Tuning a helical minibinder against a putative lumazine-binding protein

The starting design is an 89-residue minibinder that lays its third helix across a putative lumazine-binding protein from Alphaproteobacteria. Its second helix and a loop near its amino terminus also reach the target. However plausible they look, all the structures and binding effects described here are computed, and none is measured.

The target sequence: MSEEDQIRTVLKDYFDGLYFGDMTRFSSAFHPACRLFTVADGTVQTIDYAPYMERCAGRKPPVESGEPQVAEIIELTVSTSDTAHARVRDAFPPRTFVNELSLAKSEGSWKIVSKLYHAFG

The starting binder: EEEEEAEDEPLTPEQVARKRQEAKDIYEIMMSDPDVSPSEKRQVKRQYKIVMEARNLEDDGRRAFLAAVAIMRALLRRFQEEMAEKAKQ

Predicted starting complex, target first:
């Protein structure tokens, strides 16, 4: 399985975990050292891994909204043997997001180590 | 009301024991309730395994441990809120 194929599998767990509210799949896509960032009111906001997982687990899953899944890989670049970047679109209705994901391969596994996102809506 | 632990500080044995007891209580509540879906039970069971089998609780291991406890806590809260909402209807 190529590095790109492995990363696409991680992103599938990310997308499907988000849509179905499957926290085992969703959390498996992330490295525990992951940090999340967004801009709100002109300032950078940060979220650490455990609080982020708690927030996601506490929400009603998007599938319950009746809206179709948004799961788009806009760009995927395997930069080196152990670093990659993906720009992806997903949704948590009524909002959609563009996410800049940095991925690292450690101990034989690709995981998301950073997510910078923007919410539309 | 429990004291919040910073993710960048080591956990004491007492904190670990408290977190594991919380996970056990959540596990027993959700696994025994017939209104909890099979999918919810699978998620709780997998997170509970992470909490109880964690060996290295430094740095990334600590973060994974704390996230698993936080996920279990949030899943129980969401379930209870859903049941309370249905009871109003």
């Amino acid at each position: 399985m190529s590095e790109e194929d492995q990363i696409r599998t991680v992103l599938k767990d990310y997308f499907d975990g988000l849509y179905f509210g499957d926290m085992t799949r969703f959390s498996s896509a992330f490295h525990p050292a992951c940090r999340l960032f967004t801009v709100a009111d002109g300032t950078v906001q940060t979220i650490d891994y455990a609080p982020y997982m708690e927030r996601c687990a506490g929400r009603k899953p998007p599938v319950e909204s009746g809206e179709p899944q948004v799961a788009e890989i806009i760009e995927l670049t395997v930069s080196t043997s152990d670093t990659a970047h993906a720009r992806v679109r997903d949704a948590f209705p009524p909002r959609t997001f563009v996410n800049e994901l940095s991925l690292a391969k450690s101990e034989g596994s690709w995981k998301i180590v950073s997510k910078l996102y923007h919410a539309f809506g | 009301e429990e004291e919040e632990e910073a993710e960048d500080e080591p956990l004491t044995p007492e904190q670990v024991a408290r977190k594991r007891q919380e996970a056990k209580d959540i596990y027993e509540i959700m696994m025994s309730d017939p209104d909890v879906s099979p999918s919810e039970k699978r998620q709780v069971k997998r997170q509970y395994k992470i909490v109880m089998e964690a060996r290295n609780l430094e740095d990334d291991g600590r973060r994974a441990f704390l996230a698993a406890v936080a996920i279990m806590r949030a899943l129980l809260r969401r379930f209870q809120e859903e049941m309370a909402e249905k009871a109003k209807q």

Along the binder's third helix, D60, R63 and A64 meet a target loop at H31 and P32. The binder's A67, A70, I71 and A74 follow the target helix that carries Y49, A50, M53, E54 and A57. Farther on, binder R77 pairs with target E54, and binder R78 hydrogen-bonds to the target backbone. From the second helix, Q43 and R46 reach the target's stretch from G21 to T24. Each trial mutates the best design so far, which we call the parent.

Trial 1 is R46->D/D60->P. In the parent, R46 rests on target T24 and D60 on target H31. Predicted affinity rises, and this variant becomes the parent. D46 adds a hydrogen bond to T24, while P60 touches target P32 as well as H31. Aspartate can accept a hydrogen bond from a threonine hydroxyl, and proline offers the loop a compact nonpolar ring. Either could explain the gain, and we cannot separate them.

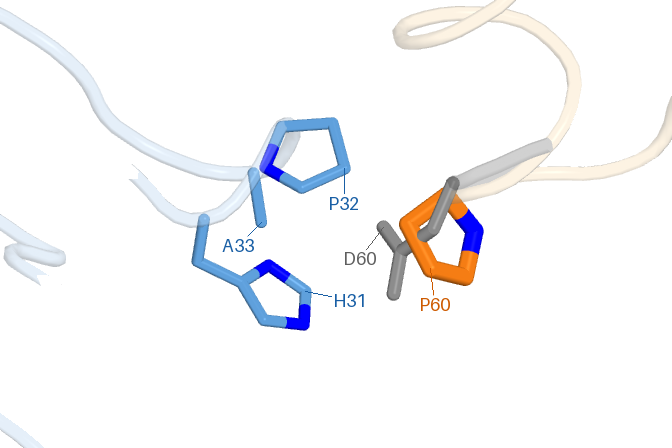
D60->P beside target H31, P32 and A33, with the old side chain in gray, the new one in orange and target residues in blue. Dashes in these pictures mark polar contacts in a single prediction; some don't hold up in repeat predictions, and the text doesn't count them.

Trial 2 makes E40->V/Q47->M in the second helix. E40 has no lasting contact with the target, and Q47 only grazes target M23, T24 and S27. The variant ranks better, so both mutations are carried forward. V40 still stays clear of the target and M47 grazes the same residues, which leaves the gain unexplained by contacts.

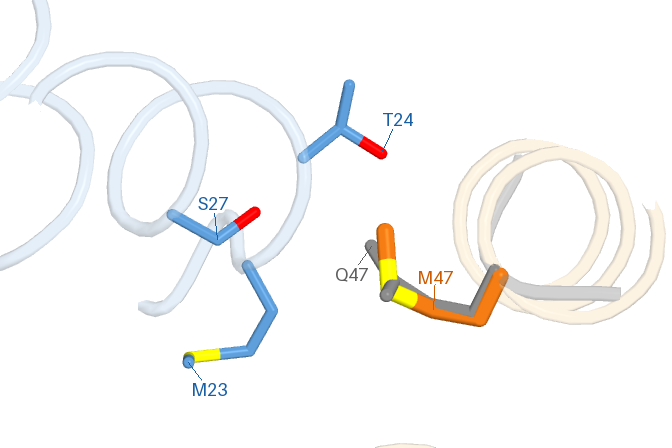
Q47->M near target M23, T24 and S27.

Trial 3, E7->P, moves to the binder's loop, where E7 lies against another negative charge, target D48. Predicted affinity holds about level, and the parent stays. Proline removes the clash of charges but finds no steady partner. Perhaps that repulsion costs little in a loop that can move.

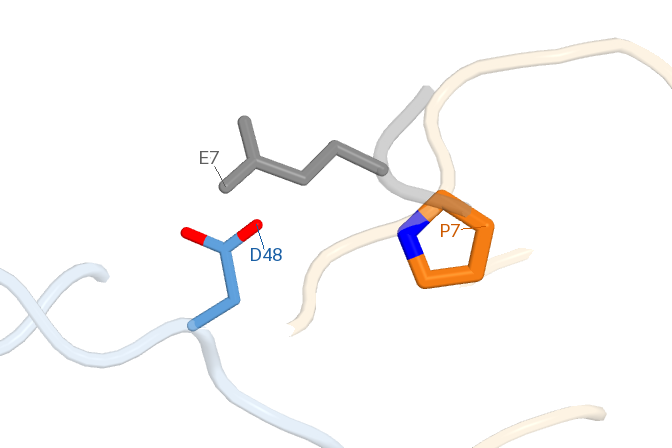
E7->P near target D48.

Trial 4 is A67->K. This alanine sits in the third helix, against target Y49, A50 and M53. By the model, the variant is far less likely to bind, and it is dropped. No reliable arrangement of the complex emerges, so we have no new contacts to inspect. Most likely a long, charged side chain cannot fit the largely nonpolar space that a methyl group fills.

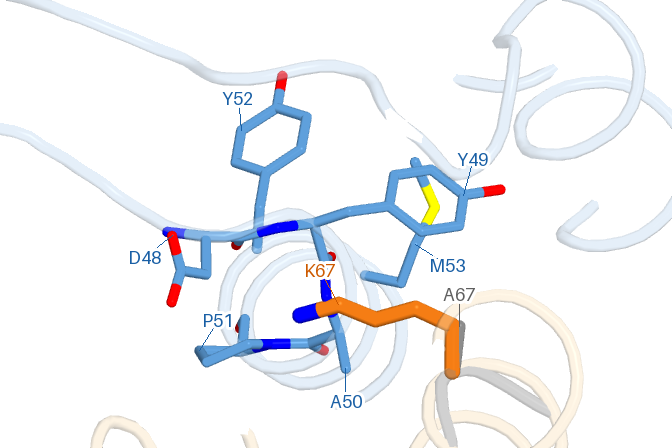
A67->K laid onto the parent's pose, among target Y49, A50, M53 and their neighbors.

Trial 5 combines E7->Y/I71->L. E7 adjoins target D48, and I71 nestles against target M23 and M53. This pair ranks worse and is set aside. Y7 spreads over target D48, A50 and P51, while L71 keeps both methionines, so the contacts show no obvious loss. Leucine branches farther from the backbone than isoleucine and may fit less well, though the tyrosine could share the blame.

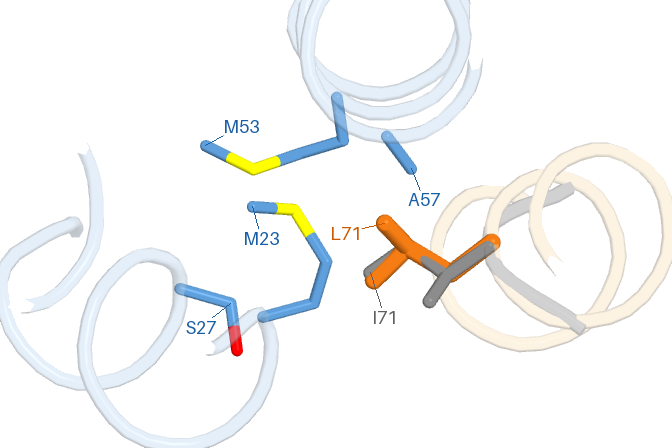
I71->L with target M23, S27, M53 and A57.

Trial 6 is E7->L/E85->I, replacing the glutamate beside target D48 and another, late in the third helix, that has no regular partner on the target. The ranking is essentially unchanged, and we keep the parent. L7 leans on D48, and I85 remains off the interface. Neither hydrophobic side chain appears to find a useful surface to bury.

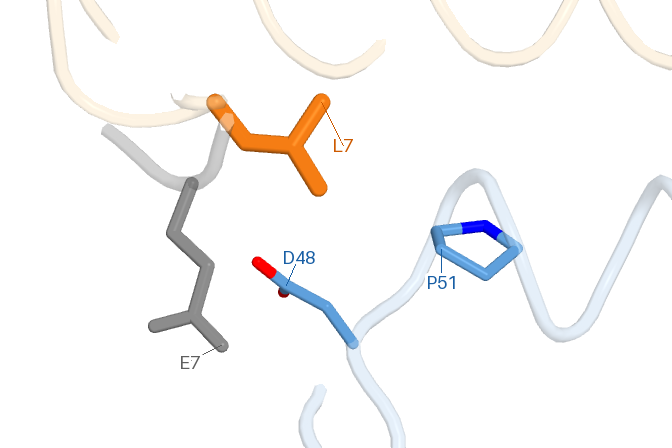
E7->L beside target D48 and P51.

Trial 7 makes the single mutation I71->F, at the residue that touches target M23 and M53. Predicted affinity falls sharply, so isoleucine stays. F71 holds on to M23 and reaches target A57, but loses M53. Both side chains are hydrophobic, which points to shape: a broad, rigid ring probably cannot settle against the methionines as isoleucine does.

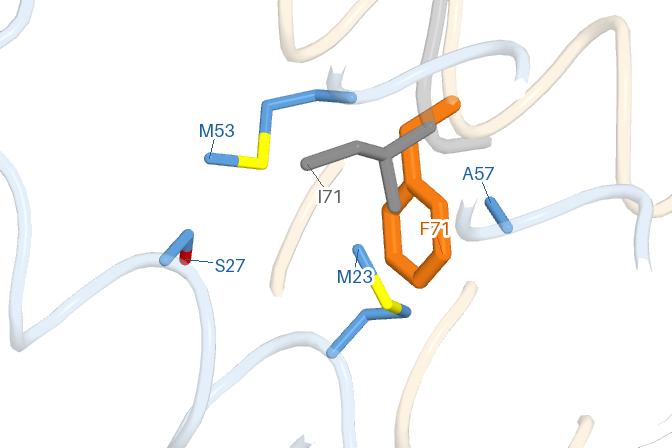
I71->F with target M23, S27, M53 and A57.

Trial 8 is E7->S/Y27->F. E7 is again the neighbor of target D48, while Y27, in the binder's first helix, makes no persistent contact with the target. The model finds the variant about as likely to bind as the parent, which remains in place. Neither S7 nor F27 engages the target, suggesting that the contact with D48 is dispensable.

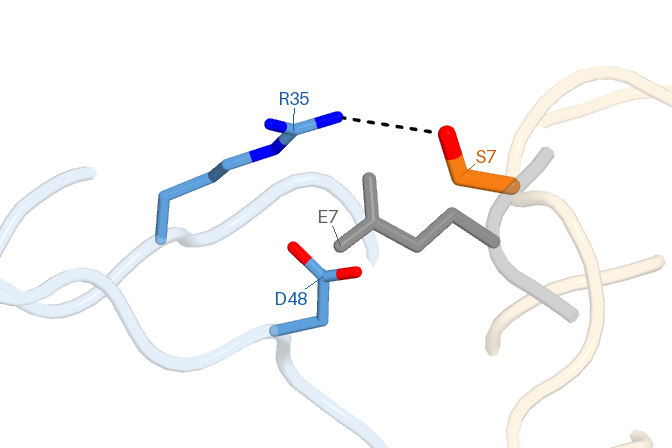
E7->S near target R35 and D48.

In trial 9, E7->A/A70->V, the old residues touch target D48 and E54, respectively. Predicted affinity hardly moves, and neither mutation is kept. A7 just brushes D48, and V70 covers target A50 along with E54. There seems to be room for a branched side chain at position 70, but the added contact brings no evident reward.

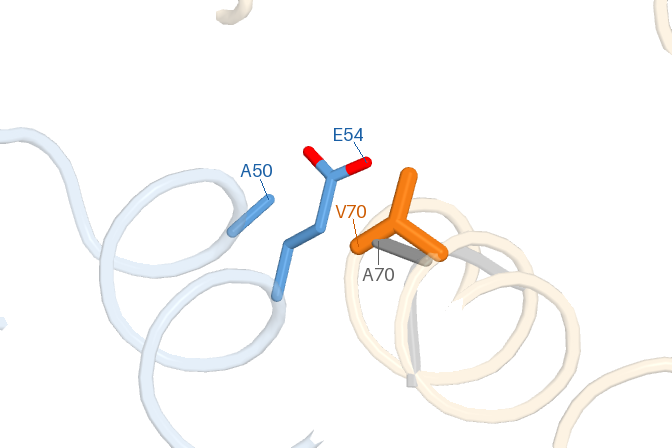
A70->V beside target A50 and E54.

Trial 10 makes L66->F/I71->K in the third helix. L66 skims target A50, and I71 sits on target M23 and M53. The variant ranks far worse and is discarded. The model cannot place it on the target with confidence. Burying a charge against methionines is the likelier cause, given how sensitive position 71 has been, although F66 is not tested alone.

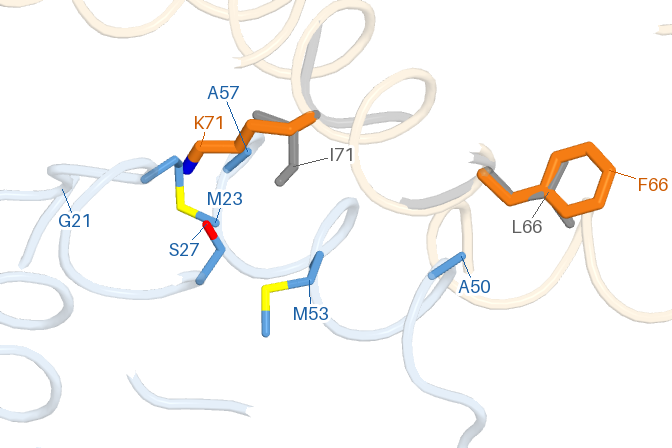
L66->F/I71->K laid onto the parent's pose, near target M23, A50, M53 and A57.

Trial 11 is P60->V/A70->H. P60 lies on target H31 and P32, and A70 on target E54. The result ranks about level with the parent and does not replace it. V60 keeps both loop contacts, while H70 touches target A50 and hydrogen-bonds to E54. Valine may be a fair substitute for proline's nonpolar surface, unless the two mutations have effects that cancel.

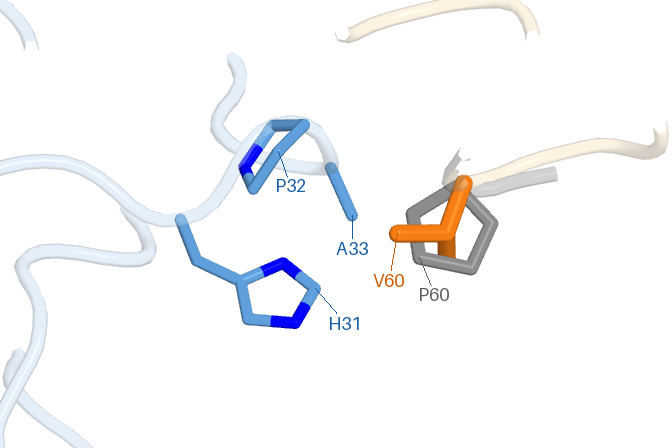
P60->V beside target H31, P32 and A33.

Trial 12, A67->V/A70->K, enlarges two alanines a helical turn apart. A67 faces target Y49, A50 and M53, and A70 faces target E54. Predicted affinity falls, and both alanines stay. V67 keeps the same neighbors, while K70 reaches A50 and forms a salt bridge with E54. Since position 70 has accepted larger residues and position 67 has not, crowding by the valine is a reasonable inference. Notice that a new salt bridge does not guarantee a better design.

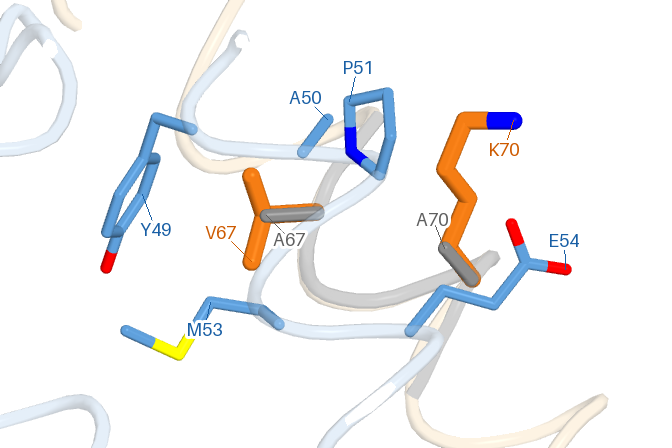
A67->V/A70->K against target Y49, A50, M53 and E54.

Trial 13 is E7->K/Q43->T. The first mutation reverses the charge next to target D48. The second replaces a glutamine that touches target D22 and hydrogen-bonds to the backbone of target M23. Binding is about equally likely, by the model, so the parent stands. K7 scarcely reaches D48, T43 touches M23 without the hydrogen bond, and binder P60 slips off target P32. Opposite charges evidently need not pair, and the glutamine's bond looks replaceable, at least in this combination.

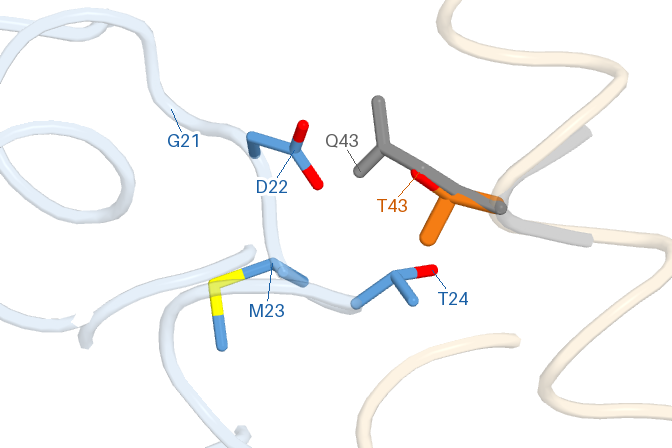
Q43->T beside target G21, D22, M23 and T24.

Trial 14, A74->G, removes a methyl group that rests on target E54 and A57. The variant is more likely to bind, by the model, and becomes the new parent. G74 itself makes only glancing contact with target E54, A57 and G58. Elsewhere, binder R63 gains target A33, binder A70 gains target A50, and binder R73 gains E54. Binder P60 loses target P32, and binder E82 no longer sits near the like charge of target E64. Glycine usually destabilizes a helix, but here it may let this one settle more favorably along the target.

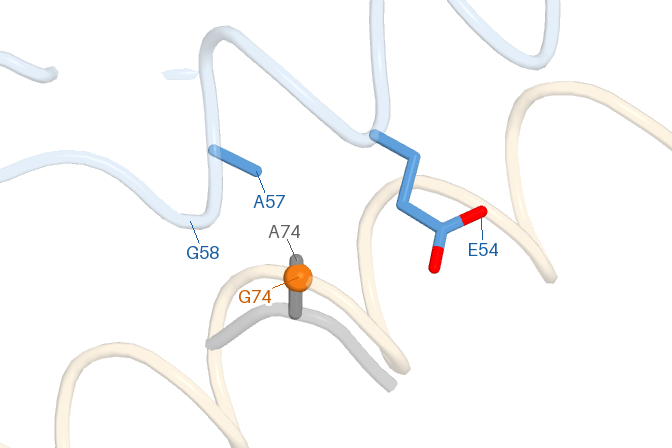
A74->G facing target E54, A57 and G58.

Trial 15 is I71->Y/G74->Q. I71 contacts target M23 and M53, and G74 lies lightly over target E54, A57 and G58. Predicted affinity falls steeply, and the parent is retained. The model offers no trustworthy bound structure. Tyrosine plausibly repeats the trouble seen with phenylalanine at position 71, and glutamine may add crowding where the two helices meet.

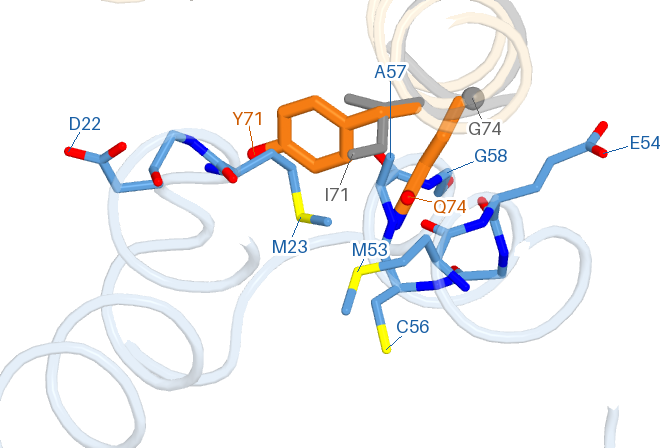
I71->Y/G74->Q laid onto the parent's pose, near target M23, M53, E54, A57 and G58.

Trial 16 makes M47->H/P60->S. M47 is just within reach of target T24 and S27, and P60 rests on target H31. This variant ranks far worse and goes no further. The binder now docks differently, with H47 hydrogen-bonding to target Y49 and touching target M53, and S60 over at target G58. Making both positions polar may weaken the original arrangement, though we cannot say which matters more.

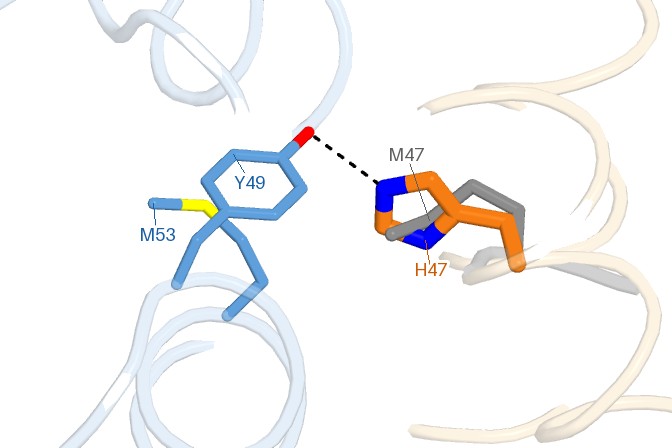
M47->H near target Y49 and M53, with the old binder laid onto the new pose.

Trial 17 is R63->Q/G74->N. R63 lies on target P32 and A33, close to the like charge of target R35, while G74 skims target E54, A57 and G58. Predicted affinity is about the same, and the parent carries on. Q63 touches P32 and target Y49 and hydrogen-bonds to the backbone of target A50. N74 bonds to the backbone of E54 and rests on A57 and G58. Other contacts shift too: binder A67 gains target M53, for example, while binder R73 stops packing against E54. Asparagine's hydrogen bond may pay for its bulk, or Q63 may offset a cost.

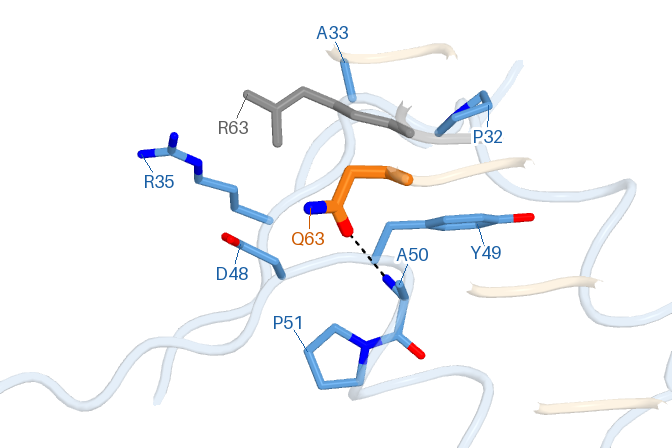
R63->Q among target P32, A33, R35, Y49 and A50.

Trial 18, D8->T/R63->V, removes two charges near target R35. D8, in the binder's loop, forms a salt bridge with it, and R63 sits nearby on target P32 and A33. The variant ranks alongside the parent and is not adopted. T8 lets go of the target, V63 touches P32 and target Y49, and binder P60 and R78 pick up target P32 and P61, respectively. Losing an attraction and a repulsion together may roughly balance out.

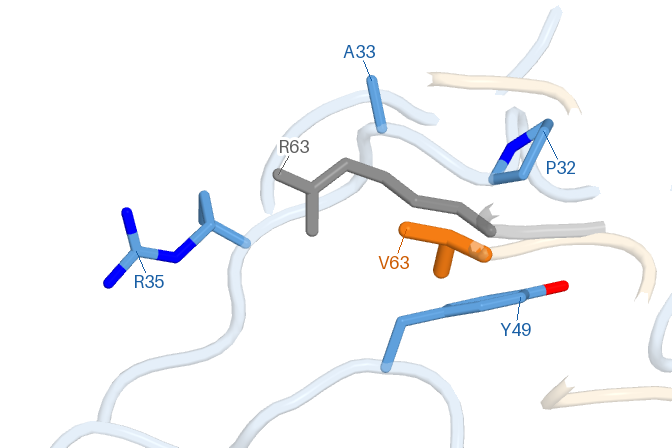
R63->V with target P32, A33, R35 and Y49.

Trial 19 is G74->L/R78->E. G74 grazes target E54, A57 and G58, while R78 lies along A57 and G58 and hydrogen-bonds to the backbone of target G21, A57 and R59. By the model, binding becomes far less likely, and both mutations are rejected. No dependable pose is found. Glutamate cannot donate hydrogen bonds to backbone carbonyls as arginine does, and leucine may wedge the helices apart, so either could be responsible.

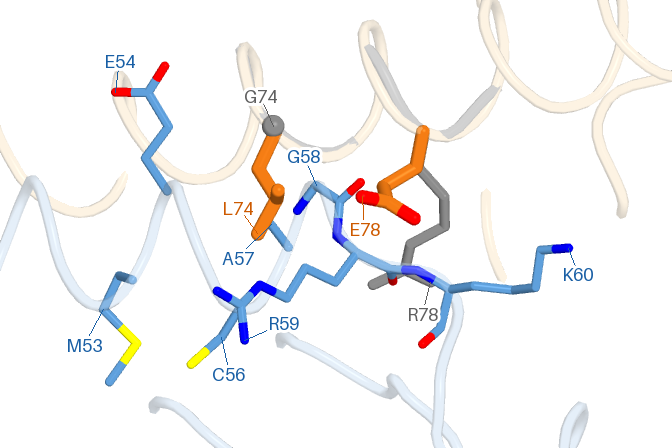
G74->L/R78->E laid onto the parent's pose, near target E54, A57, G58 and R59.

The best design overall is the one from trial 14, carrying E40->V/R46->D/Q47->M/D60->P/A74->G. It ranks far better than the start, and its interface is predicted with confidence.

Its sequence: EEEEEAEDEPLTPEQVARKRQEAKDIYEIMMSDPDVSPSVKRQVKDMYKIVMEARNLEDPGRRAFLAAVAIMRGLLRRFQEEMAEKAKQ

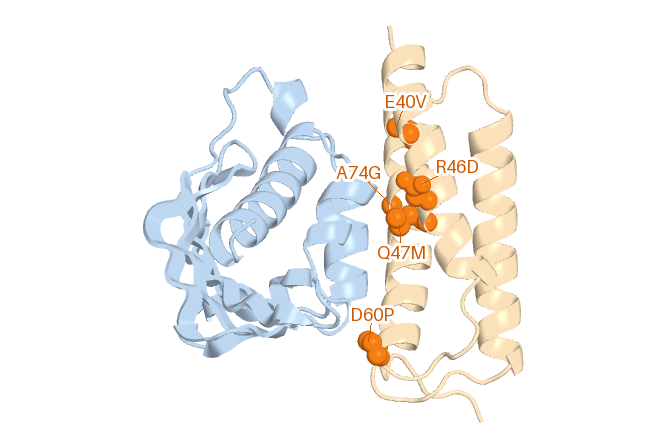
The final complex, with the target in pale blue, the binder in pale orange and side chains that differ from the start as orange spheres.

So what does this target want from a binder? The predictions favor a helix that fits closely along the target from Y49 to G58. At its center, they favor alanine at binder position 67, isoleucine at 71 against target M23 and M53, and glycine at 74, although a hydrogen-bonding asparagine is tolerated there alongside R63->Q. Around that center, the best model has binder R73 and R77 pairing with target E54 and binder R78 bonding to the target backbone, though no trial isolates these arginines.

Toward the edges, the favored binder has aspartate at 46 for target T24, a compact nonpolar residue at 60 for target H31, and methionine at 47 together with valine at 40, all on evidence from paired mutations. Binder positions 7, 63 and 70 accept varied side chains without a clear gain. What the predictions argue against is bulk or charge at 67, an aromatic ring or a charge at 71, polar replacements at 47 and 60 together, and leucine at 74 combined with an acid at 78.